# A nanobody against a TonB family protein

Our target is a TonB family protein from Betaproteobacteria, possibly a single domain of it: MLPAKAASGRLEPVTREAPMFPRDALAQGIDRGTVRARLSIDASGKVTDVEILEAQPRRVFDRAVRSALGRWTYPPGEASRTTVVEVAFQRD

Our starting nanobody, numbered sequentially along the chain: QVQLQESGGGLVQAGESLRLSCAASGGTSSIKTMGWFRQAPGKEREFVASINLSRGVSYAMDFVKGRFTISRDNSKNTLYLQMNSLKPEDTAVYYCAAETPGYLRLSESDVDYWGQGTQVTVSS

Co-folded model of the target and the binder:
């Protein structure tokens, strides 16, 4: 039971909370952006690093991405796994 | 009871585009995240893209990166998937999905509401 779930070969997050749209962006009238980030994941499934690879606009959404995605978890597995994610922000 | 109805599927040639729509109705106020899954013949259903409705933040899988864009209308009752540069590998039934938790990425086991699916077929 647990070992099979823990040994899943797919790199799908378990805890996967959405970032908050930054209040500073709203105050400045910035209503969209994208961030590409590389997540580093340890053997226990914890995200140990969030490296911003690209951001448009720069330094507007970075902290929101780091804060939320840094708390993501994955199933336990091999050490030193990485995955790249892209998050888009779209204010309505 | 929430109902999701997909449309926009069809037969296209590789390199062409399609836009899928998902109309949500029936007490939709509790839905926090909507998105798309797809299931190719003989494969498990897989997540494609999602958007958190209240936060306006979306996520898409790498295999569709740069080709598919998820969006919604201002009413938040219609979800879209713009699919560009389609490949035969994109051939699948595409399902609209919704969940009440406000996660960014949908998980199949957490989905509260499913559409019936719309077929997309990409010929070479």
């Amino acid at each position: 039971m647990l070992p099979a779930k823990a040994a899943s070969g797919r790199l799908e997050p378990v805890t996967r909370e959405a970032p908050m749209f930054p209040r500073d962006a709203l105050a400045q009238g910035i209503d969209r952006g994208t961030v590409r980030a590389r997540l580093s994941i340890d053997a226990s499934g914890k995200v140990t690093d969030v490296e911003i690879l690209e951001a448009q606009p720069r330094r507007v959404f970075d902290r929101a991405v780091r804060s939320a995605l840094g708390r993501w978890t994955y199933p336990p597995g091999e050490a030193s796994r990485t995955t790249v994610v892209e998050v888009a922000f779209q204010r309505d | 009871q929430v109902q999701l109805q997909e449309s926009g599927g069809g037969l296209v040639q590789a390199g062409e585009s399609l836009r899928l729509s998902c109309a949500a109705s029936g007490g939709t106020s509790s839905i926090k995240t909507m998105g798309w899954f797809r299931q190719a013949p003989g494969k498990e259903r897989e997540f494609v893209a999602s958007i958190n409705l209240s936060r306006g933040v979306s996520y898409a899988m790498d295999f569709v990166k740069g080709r598919f864009t998820i969006s919604r209308d201002n009413s938040k009752n219609t979800l879209y998937l713009q699919m560009n540069s389609l490949k035969p590998e994109d051939t699948a039934v595409y399902y609209c999905a919704a969940e009440t938790p406000g996660y960014l990425r949908l998980s199949e086991s957490d989905v509260d509401y499913w559409g019936q699916g719309t077929q997309v077929t990409v010929s070479s």

Every structure and every shift in binding here is computed rather than measured.

## Design 1

We put isoleucine in place of the nanobody's Tyr103, isoleucine in place of Leu106 and proline in place of Asp110, all in CDR3. Tyr103 rests against target Arg16 and Glu17, Leu106 grazes Arg16, and Asp110 forms a salt bridge with it.

Together these are predicted to destabilize the complex greatly, and no reliable pose emerges. Proline's lack of charge may contribute. The starting design remains the current lead.

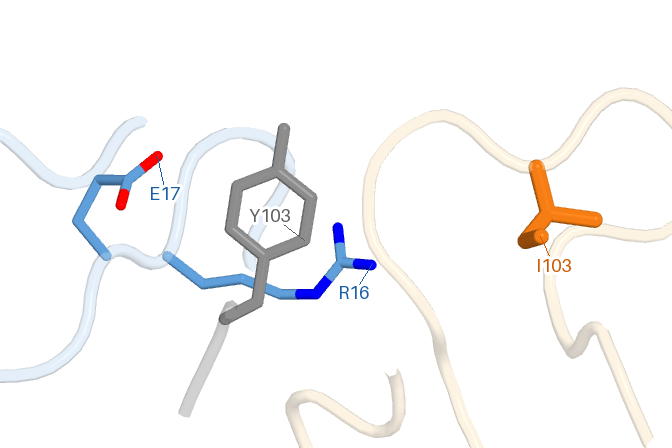
Isoleucine in place of Tyr103, overlaid on the earlier pose near Arg16 and Glu17, with the old side chain gray, the new one orange and target residues blue. Throughout, dashed lines are the polar contacts of just the one model drawn; only those that persist from model to model count as bonds in the text.

## Design 2

Now try glycine in place of Ile51, alanine in place of Gly56 and lysine in place of Arg105. Ile51 brushes target Gln90, while Gly56 bonds to its backbone. Arg105 contacts target Glu12, Pro13 and Arg16, making a salt bridge with Glu12.

Affinity is expected to fall. Lysine keeps the charge, and with the pose uncertain, we cannot single out a cause.

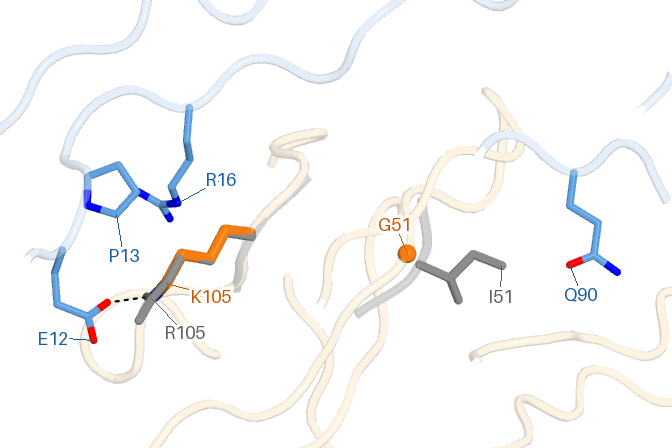
Lysine in place of Arg105 and glycine in place of Ile51, with target Glu12, Pro13, Arg16 and Gln90.

## Design 3

Take leucine in place of Ile51, at the interface's edge, and histidine in place of Arg55. This CDR2 arginine hydrogen-bonds to the target's Ala18 backbone and lies against Met20.

The prediction is strong destabilization, with no dependable placement. Perhaps histidine is too short to reach that backbone.

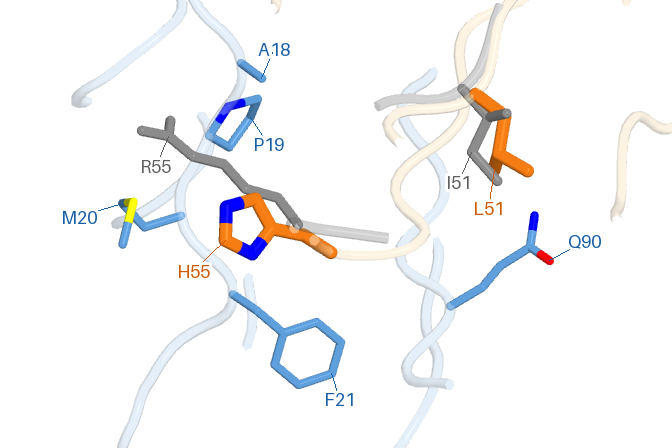
Histidine in place of Arg55 and leucine in place of Ile51, overlaid on the earlier pose near target Ala18, Met20 and Gln90.

## Design 4

Here we have methionine in place of Val57 and tyrosine in place of Leu106. The valine nestles against target Pro19 and Phe89, while the leucine hardly meets Arg16.

This pair is expected to reduce affinity sharply. The binding geometry is unresolved, but either larger side chain might crowd the interface.

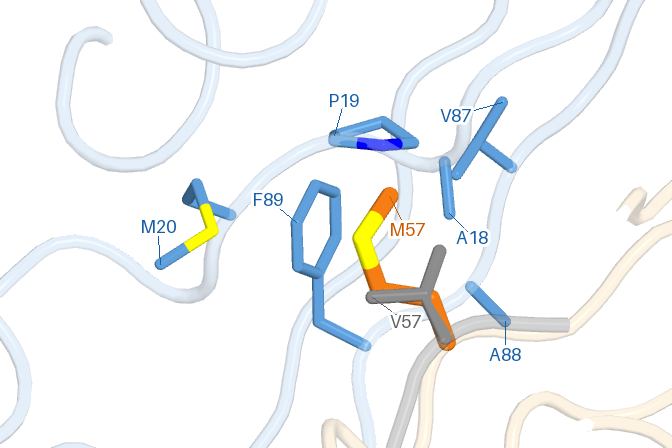
Methionine in place of Val57, overlaid on the earlier pose near target Pro19 and Phe89.

## Design 5

Consider glutamate in place of Ser58 and threonine in place of Ser107. Ser58 pairs backbone to backbone with the target's strand at Ala88, and Ser107 skims Arg16.

The complex is predicted to be far less stable, with no clear pose. A long, charged side chain may sit poorly along that strand, though threonine could also matter.

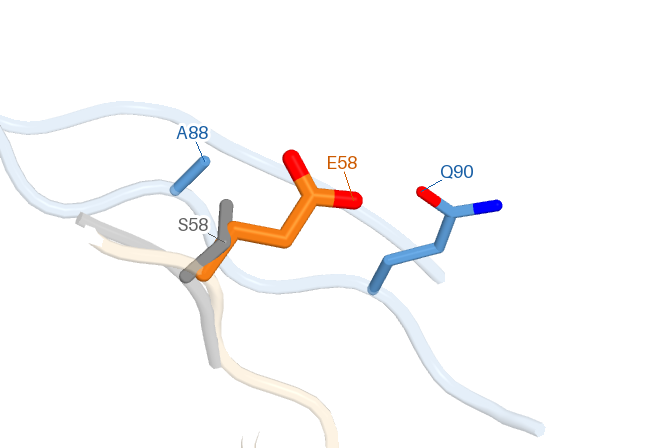
Glutamate in place of Ser58, with target Ala88 and Gln90.

## Design 6

We try tyrosine in place of Asn52, which touches target Ala18, and asparagine in place of Tyr59, which covers target Trp72 and Val85.

A large loss of affinity is expected, and the nanobody cannot be placed reliably. Plausibly we have crowded one site and uncovered a hydrophobic patch at the other.

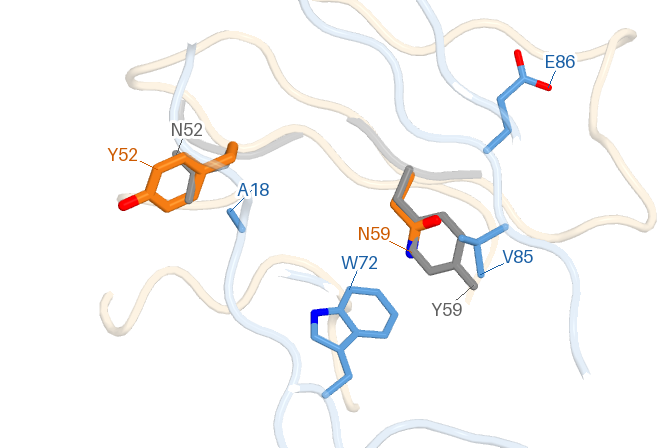
Tyrosine in place of Asn52 and asparagine in place of Tyr59, overlaid on the earlier pose near target Ala18, Trp72 and Val85.

## Design 7

Next comes asparagine in place of Gly102, with glycine in place of both Leu104 and Arg105. Gly102 grazes target Glu17 and Ala18. Leu104 bonds to the target's Arg16 backbone and fits against Ala18, Trp72 and Val87, while Arg105 covers Glu12 and Pro13.

These changes are predicted to destabilize the complex. No trustworthy pose results, but two glycines probably sacrifice packing and loosen the loop.

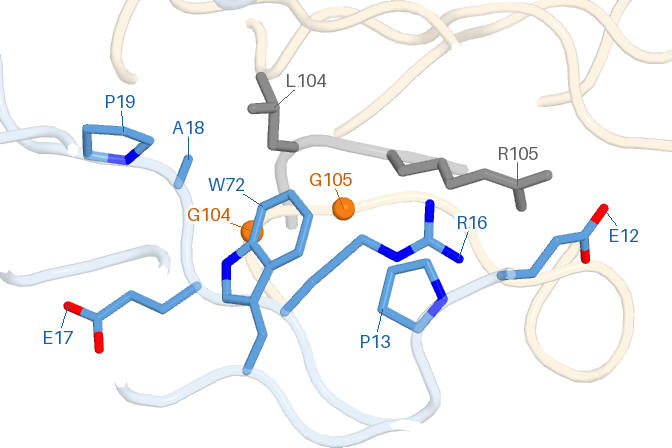
Glycine in place of Leu104 and Arg105, with target residues including Glu12, Pro13, Ala18 and Trp72.

## Design 8

This time there is one change, serine in place of Gly102, on the fringe of target Glu17 and Ala18.

It is expected to enhance affinity, and becomes the current lead. Serine only brushes Ala18, so contacts do not explain the gain.

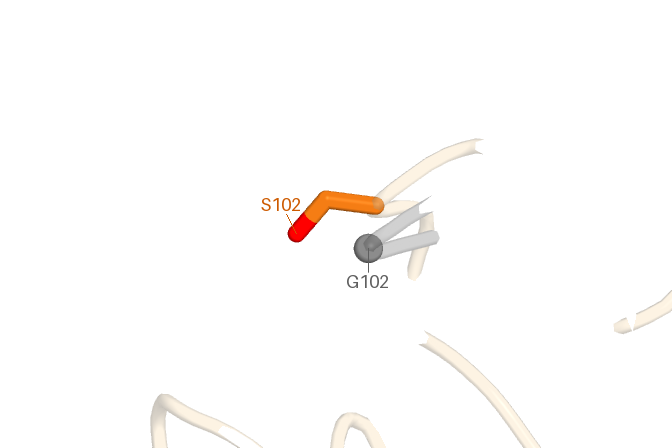
Serine in place of Gly102, with no target residue near enough to draw.

## Design 9

What about glycine in place of Glu99? This CDR3 glutamate forms a salt bridge with target Arg16.

That alone is predicted to destabilize the complex severely, leaving its arrangement uncertain. The charge pair is probably important, although glycine may also unsettle the loop's base.

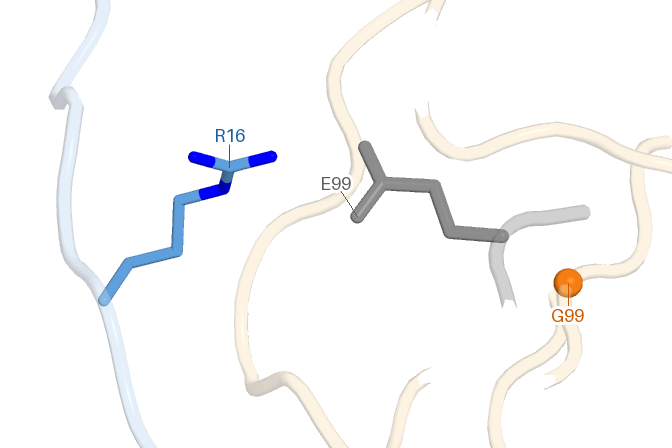
Glycine in place of Glu99, with target Arg16.

## Design 10

We put phenylalanine in place of Tyr103 and asparagine in place of both Leu106 and Asp110. All three original residues meet target Arg16: Tyr103 by packing, Leu106 only lightly, and Asp110 through its charge.

Expected affinity drops steeply, without a convincing pose. Asparagine resembles aspartate but is neutral, so the lost salt bridge is again a suspect.

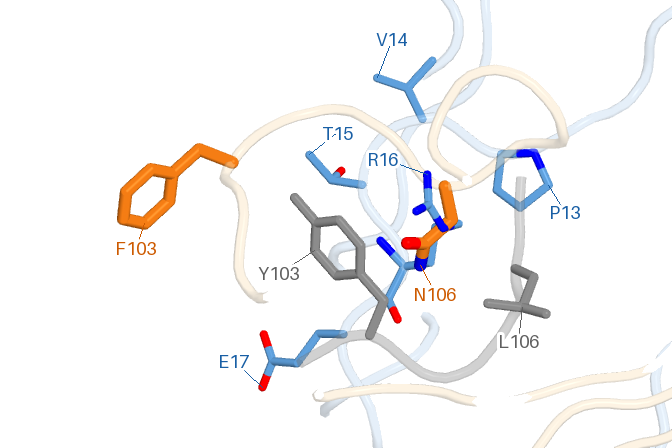
Phenylalanine in place of Tyr103 and asparagine in place of Leu106, overlaid on the earlier pose near target Pro13 through Glu17.

## Design 11

Now glycine goes in place of both Val57 and Glu108. Val57 contacts target Pro19 and Phe89, and Glu108 hydrogen-bonds through its backbone to target Glu12.

The pair is predicted to destabilize the complex greatly. The pose is undetermined, but since methionine also fared poorly at 57, valine may be the size that fits. Neither variant isolates that position.

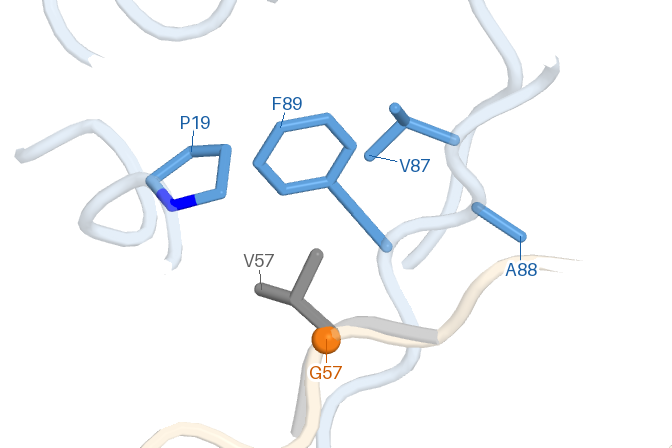
Glycine in place of Val57, overlaid on the earlier pose near target Pro19 and Phe89.

## Design 12

Take histidine in place of Gly56, alanine in place of Ser58 and methionine in place of Leu106. The first two positions pair with the target's backbone at Gln90 and Ala88, while Leu106 grazes Glu12 and Arg16.

The combination is predicted to stabilize the complex, and we carry all three forward. Both backbone pairings survive, His56 packs against and hydrogen-bonds to target Arg91, and Met106 stays peripheral. The nanobody's Arg55 and Lys65 gain salt bridges with target Glu17 and Glu86, though Tyr59 leaves Trp72. The added contacts may explain the gain, but no single change earns the credit.

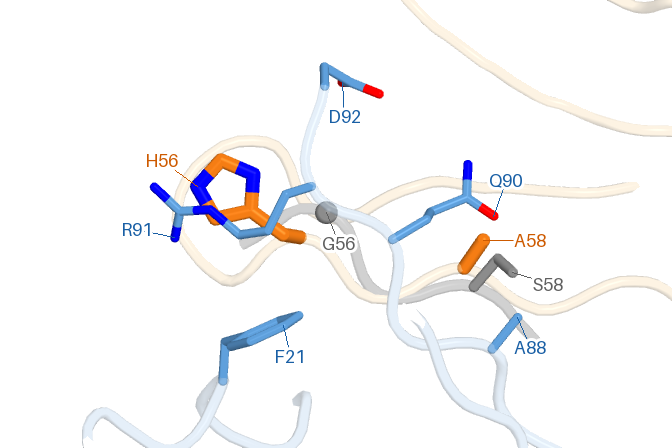
Histidine in place of Gly56 and alanine in place of Ser58, with target residues including Ala88, Gln90 and Arg91.

## Design 13

We try histidine in place of Ser102 and valine in place of Arg105. In the current lead, Ser102 bonds to the target's Ala18 backbone, and Arg105 still packs against Pro13 and forms its salt bridge with Glu12.

Affinity is expected to rise, giving us a new lead. Both positions keep their backbone hydrogen bonds, and Val105 lies against target Pro13, Arg16 and Trp72. The salt bridge therefore looks dispensable, perhaps offset by hydrophobic packing.

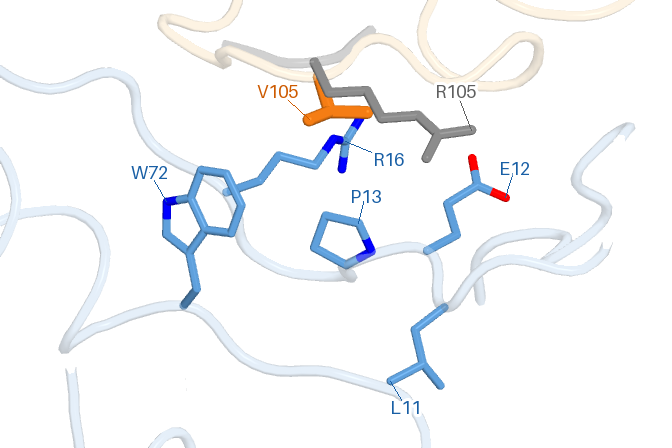
Valine in place of Arg105, with target Glu12, Pro13, Arg16 and Trp72.

## Design 14

Consider tryptophan in place of Arg55, isoleucine in place of Leu104 and glutamate in place of Asp110. Arg55 engages target Glu17, Ala18 and Met20. Leu104 sits among target Ala18, Trp72 and Val87, and Asp110 pairs with Arg16.

Strong destabilization is predicted, with no settled pose. Tryptophan loses arginine's charge and reach, and even the two conservative changes could disturb a close fit.

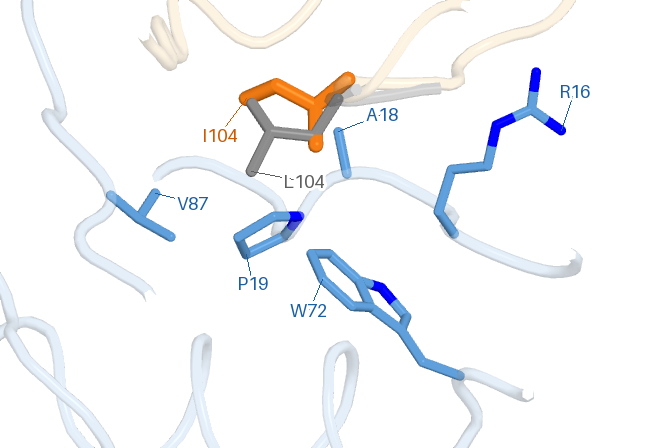
Isoleucine in place of Leu104, with target residues including Ala18, Trp72 and Val87.

## Design 15

At two of those same sites, we put methionine in place of Leu104 and glutamine in place of Asp110.

This is expected to reduce affinity, so the current lead stands. Methionine retains leucine's contacts, and the nanobody's Glu46 gains a salt bridge with target Arg10. But Gln110 offers Arg16 only a hydrogen bond, making the lost charge pair a likely contributor.

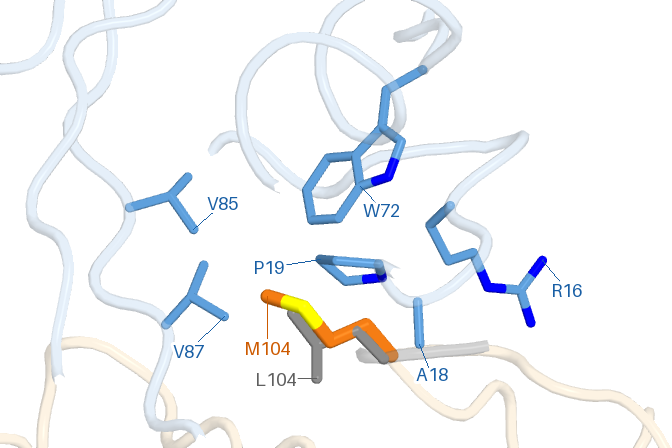
Methionine in place of Leu104, with target residues including Ala18, Trp72 and Val87.

## Design 16

Here we have isoleucine in place of Tyr59, glycine in place of His102 and arginine in place of Val105, the latter two restoring starting residues. Tyr59 now touches only target Val85, His102 bonds to the Ala18 backbone, and Val105 meets Pro13, Arg16 and Trp72.

The set is predicted to stabilize the complex and becomes the current lead. Ile59 spans target Trp72, Val85 and Val87. Beside it, framework residues Ala60, Met61 and Asp62 gain backbone pairing with target Glu86, packing against Val85 and a salt bridge with Arg36, respectively. Arg105 reaches the target's Leu11 backbone.

Some contacts go, including Gly102's backbone bond and Arg55's salt bridge. The longer strand pairing plausibly outweighs them, though isoleucine is not tested alone.

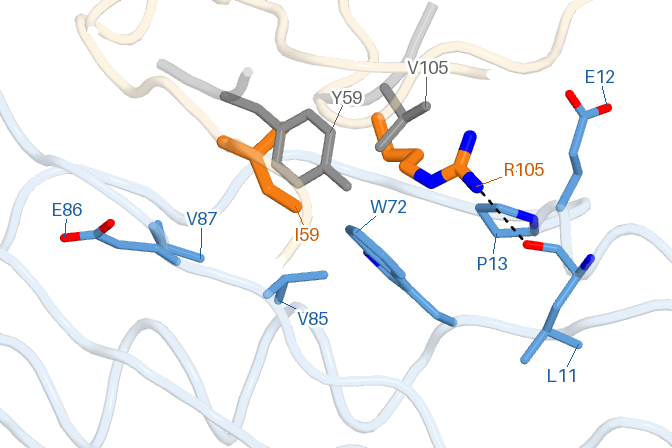
Arginine in place of Val105 and isoleucine in place of Tyr59, with target residues including Leu11, Trp72, Val85 and Val87.

## Design 17

We put glutamate in place of Tyr103 and tyrosine in place of Glu108. Tyr103 rests against target Arg16 and Glu17. Glu108 forms a salt bridge with target Arg10 but lies near the like charge of Glu12.

Predicted affinity is essentially unchanged, and we keep the current lead. Glu103 still contacts Arg16 and hydrogen-bonds to the Glu17 backbone, while Tyr108 packs against Arg10. Losing both an attraction and a repulsion may roughly balance out.

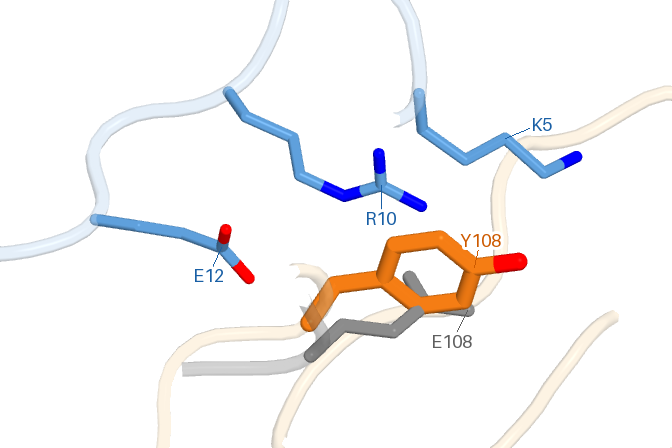
Tyrosine in place of Glu108, with target Lys5, Arg10 and Glu12.

## What this target wants

Design 16 is the best overall, with a confidently modelled interface and much higher predicted affinity than the start. It differs by His56, Ala58, Ile59 and Met106.

Its sequence: QVQLQESGGGLVQAGESLRLSCAASGGTSSIKTMGWFRQAPGKEREFVASINLSRHVAIAMDFVKGRFTISRDNSKNTLYLQMNSLKPEDTAVYYCAAETPGYLRMSESDVDYWGQGTQVTVSS

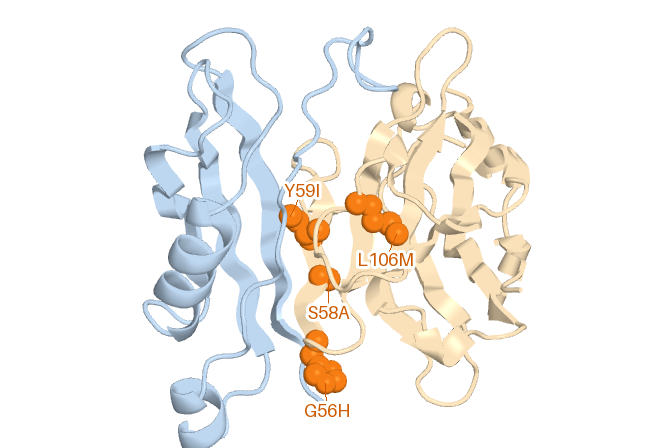
The whole final complex, with the target pale blue, the nanobody pale orange and side chains that differ from the start as orange spheres.

The predictions favor a binder that pairs with the target's strand from Val84 to Gln90, using the backbone of residues 56, 58, 60 and 62. Along that stretch, they favor histidine at 56 for target Arg91, a small residue at 58, and branched hydrophobic residues at 57 and 59 for the surface around Phe89 and Trp72. Arg55 reaches the target's Ala18 backbone.

In CDR3, they favor Glu99 and Asp110 as acidic partners for target Arg16, and leucine at 104 against Ala18 and Trp72. Position 105 accepts arginine or valine, both packing against target Pro13, and positions 102, 103 and 108 allow some variety.

They disfavor removing the charges around target Arg16, resizing Val57, replacing Arg55 with a ring, or putting glycine where side chains pack. Most of these preferences rest on combined changes; only Glu99's replacement gives a predicted loss in isolation.